The binder covered a patch of bacterial ribose 5-phosphate isomerase B made of a long loop and the helix that follows it. The loop offered exposed backbone, polar and acidic side chains, and valines, while the helix presented mostly charged groups. Against this surface lay a 72-residue minibinder with two helices.

Target sequence: MEKKCVMANDHGAVELAGKLRKHLEDLGYSVTYLGTDNPDVSVDYPRQAEKAVEEYRRGGYDFGVLLCGTGIGISIAANKFHGIRCALCQDTYTATMTKKHNNANFIAFGGRVEYKEDPLKILDAYLSSEFEGGRHQRRINEITEIERHC

Starting binder: MTPEEQYLAAHAAYAEASDGVQERGNQLTATAKGKGDRRALGKEFMAQTSARLDRLAQELFDALQRYQRSLQ

Structure prediction before any mutation:
């Protein structure tokens, strides 16, 4: 079973994206990287979200990682796509909970954010957590129903 | 073309242009001889490129609105 993820970032998160990508590769993930490694040429975070979601939807991916300056804009954009649950996590607790309770299939970070916890540890908490199902699945079904009205 | 076809074409044009800016910008600034030179090359490249992206983004928005109205 190959561990696969998709990653995209805008120019505001080049350094952090590189660190997270290397960390994932060291853990044995195959990373499809669609982001930029150039901090001096701006790219639009909504397009970065869109192409990462398009690739994720082709199938075979365990999750996606999205980054922009704060992580906020790219997470907002990703969440406009049906079936995408992108969580902007600031610590290991929220990263754990979004997987366990929200079954987030994307996680977002900000390249210009001063994190109180190492972002690599935040990502690890997400990766080591499993969705609990049960009553949490009912809430996800309700989110999916909201998408049908849009 | 129908409003939907016009919208899909505008999206494809914007998406292709946006992805192309990423690649061409990277190629151009890869020739830089330091951080200051790279920043200057990137700034000049974006100055030459932003107007086209702005136009395509506006055309995409206009096409989307026309398409959405056609569904009402």
């Amino acid at each position: 079973m190959e561990k696969k993820c998709v990653m995209a970032n805008d120019h505001g998160a080049v350094e952090l994206a590189g660190k997270l990508r290397k960390h994932l590769e060291d853990l044995g993930y195959s990373v499809t990287y669609l982001g930029t490694d150039n901090p001096d040429v701006s790219v639009d975070y909504p397009r970065q979200a869109e192409k990462a979601v398009e690739e994720y939807r082709r199938g075979g991916y365990d999750f996606g990682v999205l980054l922009c300056g704060t992580g906020i804009g790219i997470s907002i954009a990703a969440n406009k796509f049906h079936g995408i649950r992108c969580a902007l996590c600031q610590d290991t607790y929220t990263a754990t909970m979004t997987k366990k309770h929200n079954n987030a299939n994307f996680i977002a970070f900000g390249g210009r954010v001063e994190y109180k916890e190492d972002p690599l540890k935040i990502l690890d908490a997400y990766l080591s957590s499993e969705f609990e199902g049960g009553r949490h699945q009912r809430r996800i079904n309700e989110i999916t129903e909201i998408e049908r009205h849009c | 073309m129908t409003p939907e076809e016009q919208y899909l074409a505008a999206h494809a044009a914007y998406a292709e242009a946006s992805d192309g800016v990423q690649e061409r910008g990277n190629q151009l600034t890869a020739t830089a001889k330091g951080k200051g030179d790279r920043r200057a090359l990137g700034k000049e490249f974006m100055a030459q490129t932003s107007a086209r992206l702005d136009r395509l983004a506006q055309e995409l928005f206009d096409a989307l609105q026309r398409y959405q109205r056609s569904l009402q």

All structures and binding outcomes described here were computed, not measured. Each step mutated the current lead, meaning the best binder up to that point.

## Step 1: A15->R and K43->R

With A15->R and K43->R, affinity for the target was predicted to decrease. A15, on the binder's first helix, had rested against target R47, while K43, on the second, only grazed target D40. The mutant could not be placed reliably. Repulsion between the new R15 and target R47 was plausible, but neither mutation was tested alone.

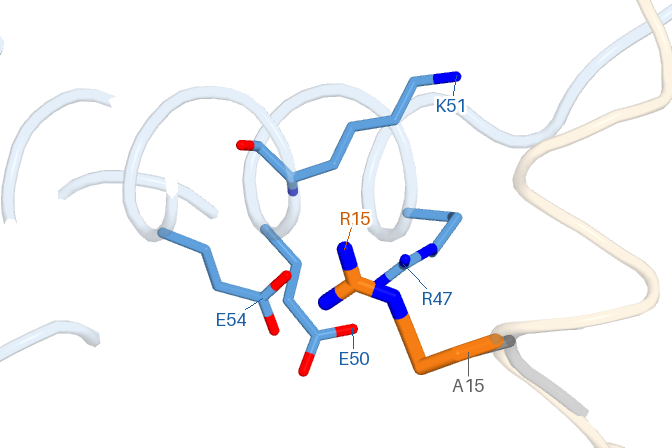
A15->R laid onto the earlier pose near target R47, E50 and K51, with the old side chain gray, the new one orange and target residues blue. In every panel, a dashed line is a polar contact in that particular model; the discussion ignores those that don't recur across predictions.

## Step 2: Q22->E and N26->R

The binder was altered by Q22->E and N26->R, and its predicted grip loosened greatly. In the first helix, Q22 had hydrogen-bonded to target Q48, K51 and the backbone of L34 and G35, and binder N26 to target N38. No dependable binding mode emerged, suggesting that charged groups were poor substitutes for one or both amides.

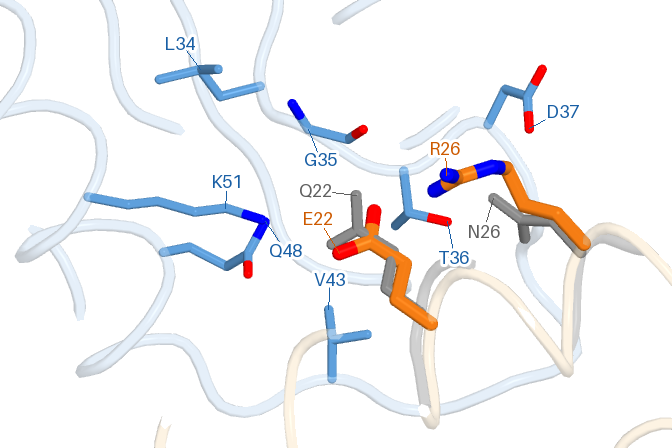
Q22->E and N26->R laid onto the earlier pose, with target L34 to D37, Q48 and K51.

## Step 3: L60->K

The L60->K mutant looked, in the predictions, like a large improvement. Neither side chain at this second-helix position made steady contact with the target, so direct contacts did not explain the gain. Elsewhere, binder N26 settled against target D37 and binder T29 bonded to its backbone, while binder H11 lost its packing against target E50. This variant became the current lead.

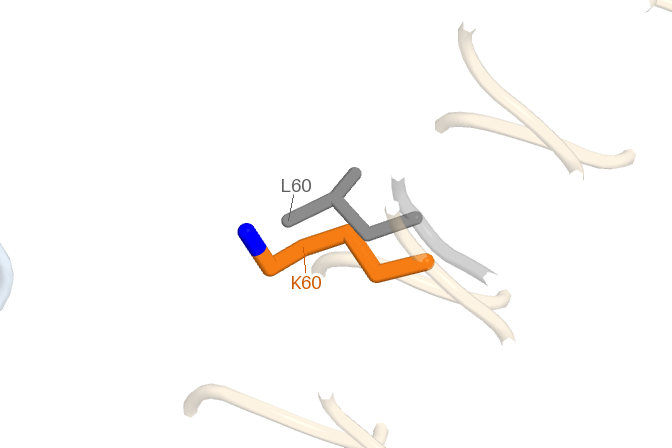
L60->K, with no target residue close enough to be drawn.

## Step 4: M46->I

M46->I likely made the binder far looser than the current lead. Both side chains reached from the second helix to target V41. Binder H11 regained its packing against target E50, but binder T29 lost its bond to the backbone of target D37. The stiffer, branched isoleucine may have shifted how the binder sat.

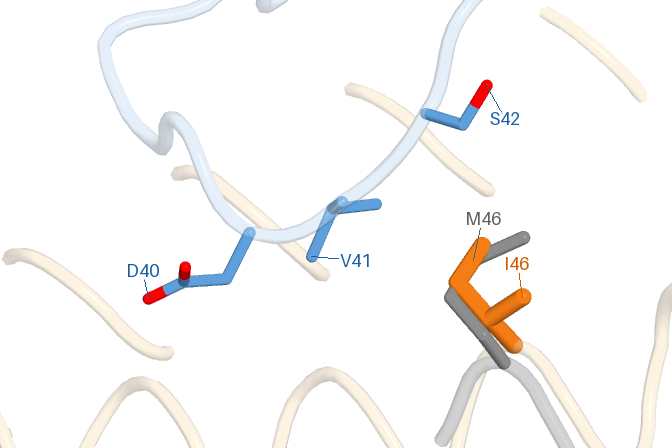
M46->I beside target D40, V41 and S42.

## Step 5: S18->Q

S18->Q pushed predicted binding sharply downward. The first-helix serine had only brushed target R47, whereas glutamine leaned on it and hydrogen-bonded to target D44. Despite gains elsewhere, binder Y14 lost its own bond to that aspartate, and binder Q22 lost its bond to target L34 and its packing against G35. The new contacts apparently displaced more useful ones.

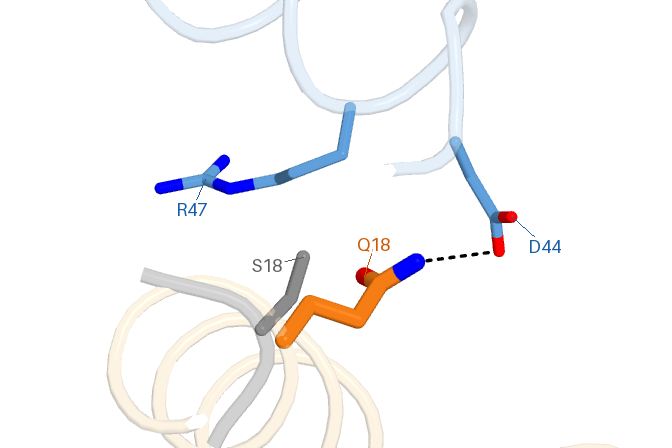
S18->Q beside target D44 and R47.

## Step 6: D19->E and T29->K

The variant with D19->E and T29->K was modelled as far looser than the current lead. From the first helix, D19 had formed salt bridges with target R47 and K51, and binder T29 had hydrogen-bonded to target D37 and N38. The mutant found no reliable pose. Either longer side chain may have overshot its partners, even though the charges looked suitable.

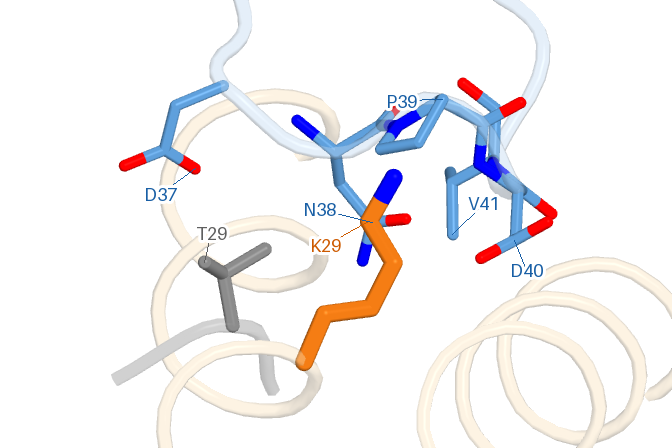
T29->K laid onto the earlier pose, with target D37 to V41.

## Step 7: R38->M

With R38->M, affinity was expected to stay about the same. On the second helix, methionine preserved arginine's packing against target N38 and P39 but gave up the salt bridge to D40. That bridge seemed to add little, as is common for charge pairs exposed to water. The current lead kept arginine.

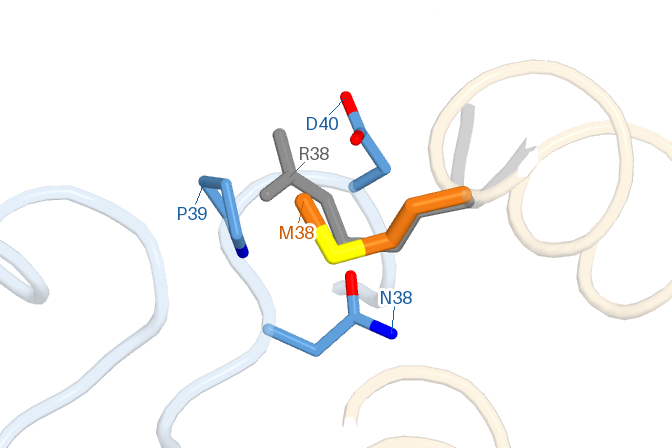
R38->M beside target N38, P39 and D40.

## Step 8: G25->L

The binder was changed by G25->L, which greatly weakened its computed hold. The backbone of this first-helix glycine had hydrogen-bonded to target N38, and with leucine the complex could not be modelled confidently. The helix probably ran too close to the loop to take a bulky side chain.

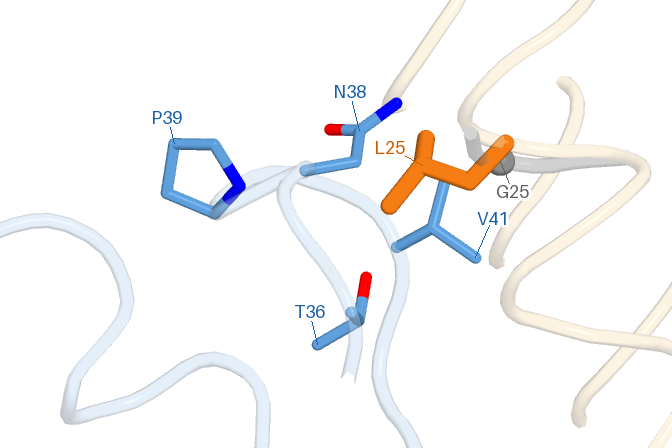
G25->L laid onto the earlier pose, with target T36, N38, P39 and V41.

## Step 9: Y14->W

The Y14->W mutant looked like a large setback for predicted binding. The first-helix tyrosine had hydrogen-bonded to target D44, and the mutant had no trustworthy placement. Tryptophan is larger and lacks the hydroxyl, so it presumably could not offer a donor in the same spot.

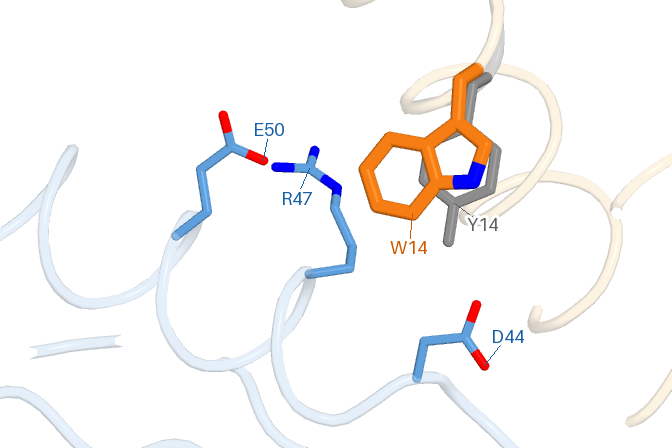
Y14->W near target D44, R47 and E50.

## Step 10: A15->W

A15->W was predicted to give a much looser binder than the current lead. Alanine had fitted against target R47, and the tryptophan variant yielded no convincing complex. Together with the arginine tried in step 1, this suggested that binder position 15 had little spare room.

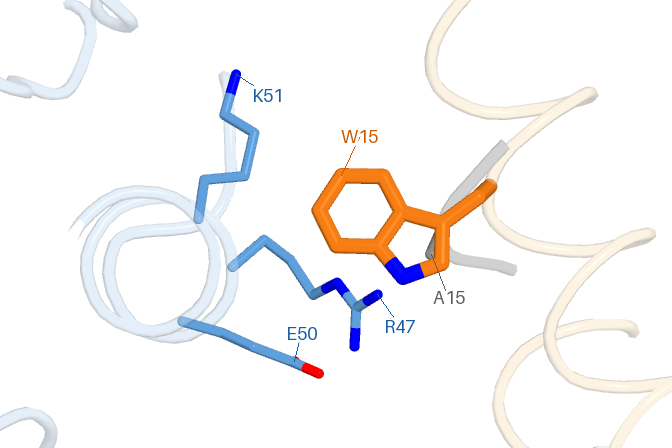
A15->W near target R47, E50 and K51.

## Step 11: N26->D

N26->D drove computed binding steeply down. In the current lead, N26 hydrogen-bonded to target T36 and the backbone of D37, and also lay against D37. The mutant's pose was uncertain. Aspartate has nearly the same shape as asparagine, so the likely causes were the lost hydrogen-bond donor and a negative charge beside an acidic loop.

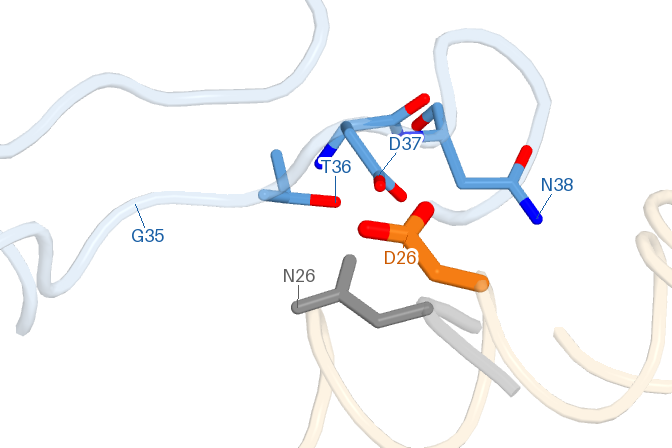
N26->D laid onto the earlier pose, with target G35 to N38.

## Step 12: L28->I

The L28->I variant came out as likely tighter than the current lead. Leucine, late in the first helix, had only grazed target N38, and isoleucine lightly touched V41 as well. A better fit at the rim was possible, although such faint contacts were thin evidence. The mutation was carried forward with L60->K.

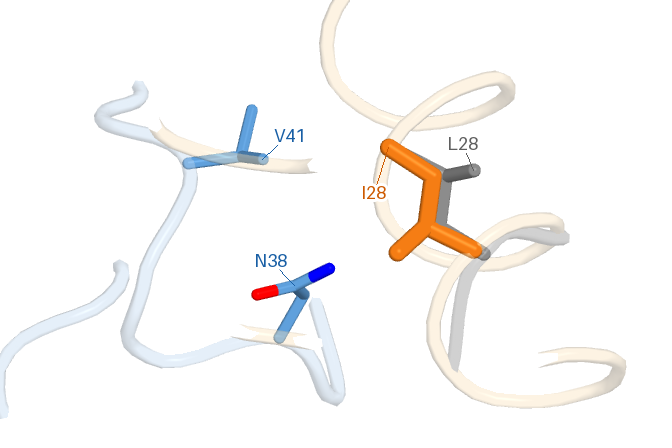
L28->I beside target N38 and V41.

## Step 13: N26->R and M46->D

Given N26->R and M46->D, affinity was expected to fall. Binder R26 still lay against target D37 but lacked asparagine's hydrogen bonds, and binder T29 lost its bond to the D37 backbone. Binder D46 stayed against target V41 and added a bond to the backbone of S42. The losses seemed to outweigh that gain, though the mutations' effects could not be separated.

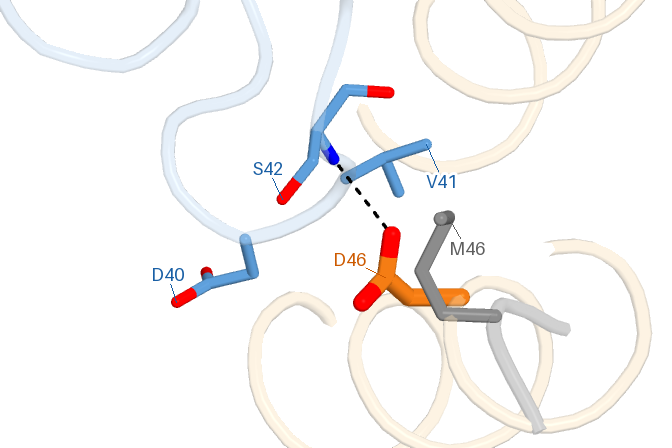
M46->D beside target D40, V41 and S42.

## Step 14: I28->V

The binder was altered by I28->V, and its modelled grip became much looser. Valine still brushed target N38 but no longer reached V41. Leucine had not reached it either, so that contact hardly explained so large a drop. Side-chain volume may have mattered for the binder's own packing.

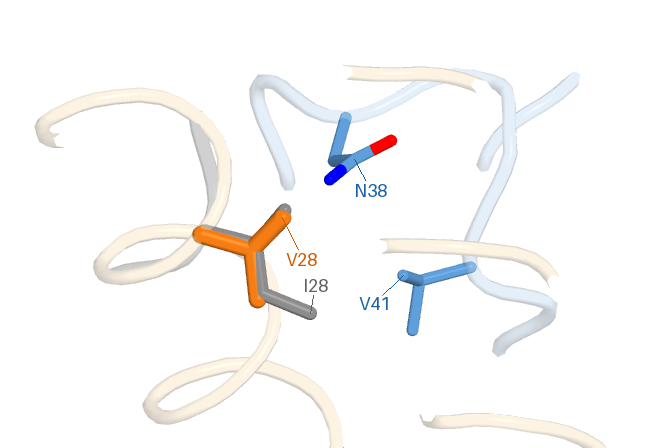
I28->V near target N38 and V41.

## Step 15: Q22->E

Taken alone, Q22->E looked like a long step backward in the predictions. Glutamine had nestled against target G35 and T36 while bonding to Q48, K51 and the backbone of L34 and G35. The glutamate variant could not be placed with confidence. An amide both donates and accepts hydrogen bonds, whereas a carboxylate only accepts, and the nearby positive charge of target K51 apparently did not compensate.

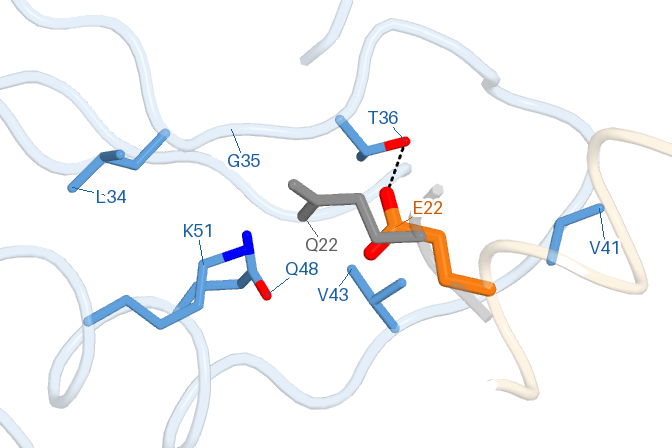
Q22->E among target L34, G35, T36, Q48 and K51.

## Step 16: N26->K and R38->H

N26->K with R38->H likely made the binder far weaker than the current lead. Lysine only skimmed target G35 and D37, without asparagine's hydrogen bonds, and binder T29 lost its bonds to target D37. Histidine kept none of arginine's steady contacts with target N38, P39 and D40. Either change could have released the loop.

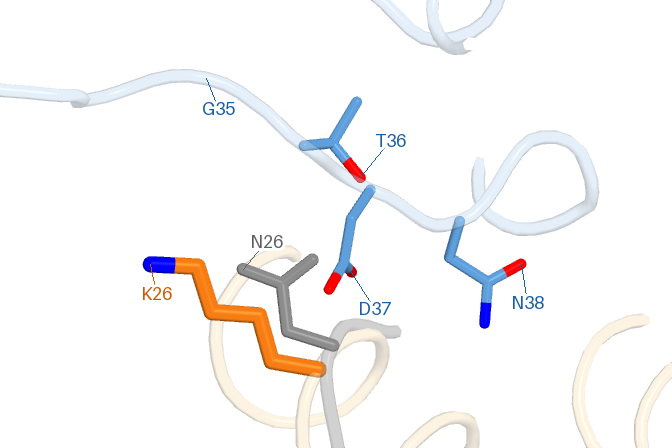
N26->K near target G35, T36, D37 and N38.

## Step 17: G42->H

G42->H sent predicted binding far downward. The second-helix glycine had scarcely met target D40 and V41, while histidine pressed against both and hydrogen-bonded to N38. However, binder N26 lost its bonds to target T36 and D37, and binder Q22 its packing against target G35. The ring may have wedged the binder away from the start of the loop.

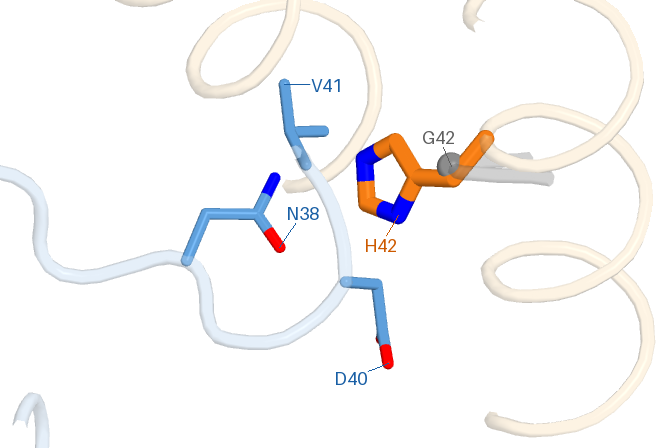
G42->H beside target N38, D40 and V41.

## Step 18: G42->S and F45->L

The variant with G42->S and F45->L was computed to be tighter than the current lead. Serine hydrogen-bonded to target N38 and rested against D40, while leucine, a turn further along, kept phenylalanine's contact with target V41. Binder N26 gained a bond to the backbone of target G35, and binder T29 lost its bond to target N38. Serine perhaps reached the loop without histidine's crowding, but the credit belonged to the pair, and both were carried forward.

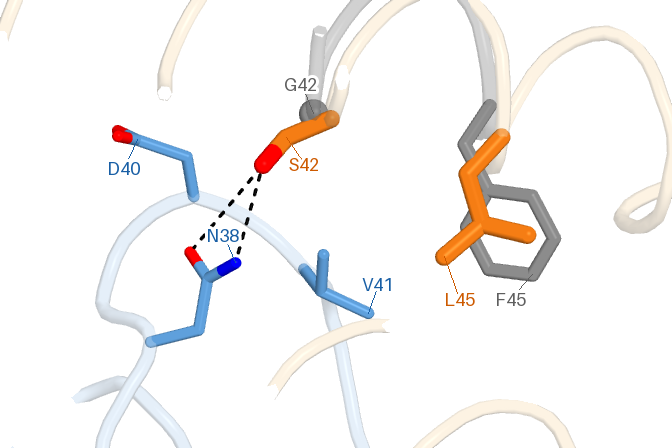
G42->S and F45->L beside target N38, D40 and V41.

## Step 19: G25->H

With G25->H, affinity was predicted to drop greatly. Histidine kept the backbone bond to target N38 and added packing against N38 and V41, and binder R39 gained a salt bridge to target D40. Yet binder A15 came away from target R47, and binder Q22 lost its packing against target G35 and V43. As with leucine, bulk here seemed to keep the first helix from seating.

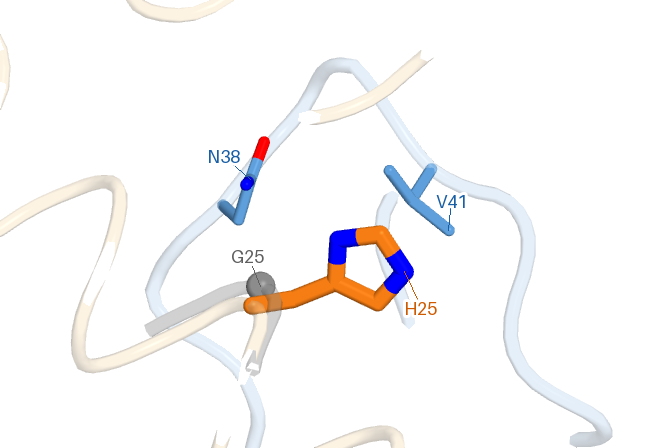
G25->H beside target N38 and V41.

## What the predictions favored

The best design was that of step 18, carrying L28->I, G42->S, F45->L and L60->K. Its interface was modelled with confidence, and it was predicted to bind far better than the start.

Final binder: MTPEEQYLAAHAAYAEASDGVQERGNQITATAKGKGDRRALSKELMAQTSARLDRLAQEKFDALQRYQRSLQ

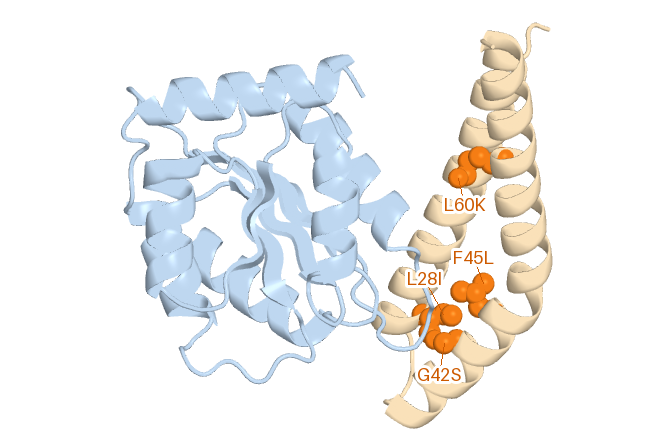
The final complex, with the target pale blue, the binder pale orange and the side chains that differ from the start as orange spheres.

Facing the target's helix and the end of its loop, the predictions favored tyrosine at binder position 14 to bond with target D44, a small residue at 15 against target R47, and aspartate at 19 for target R47 and K51, although that aspartate was never changed alone. Binder H11 met target E50 but went untested. Along the loop, they favored neutral side chains able to donate hydrogen bonds, especially binder Q22 and N26, supported by T29. Glycine was preferred at 25, and isoleucine over leucine or valine at 28.

On the binder's second helix, they favored a small polar serine at 42 paired with leucine at 45, and methionine at 46, the last two covering target V41. Position 38 accepted arginine or methionine, both long and flexible, and lysine was preferred at 60 for reasons the contacts left open. The changes to avoid were bulk at binder positions 14, 15, 18, 25 and 42 beyond that of the favored residues, charge at 22 or 26, and any new contact that came at the cost of the hold Q22 and N26 had on the target's loop.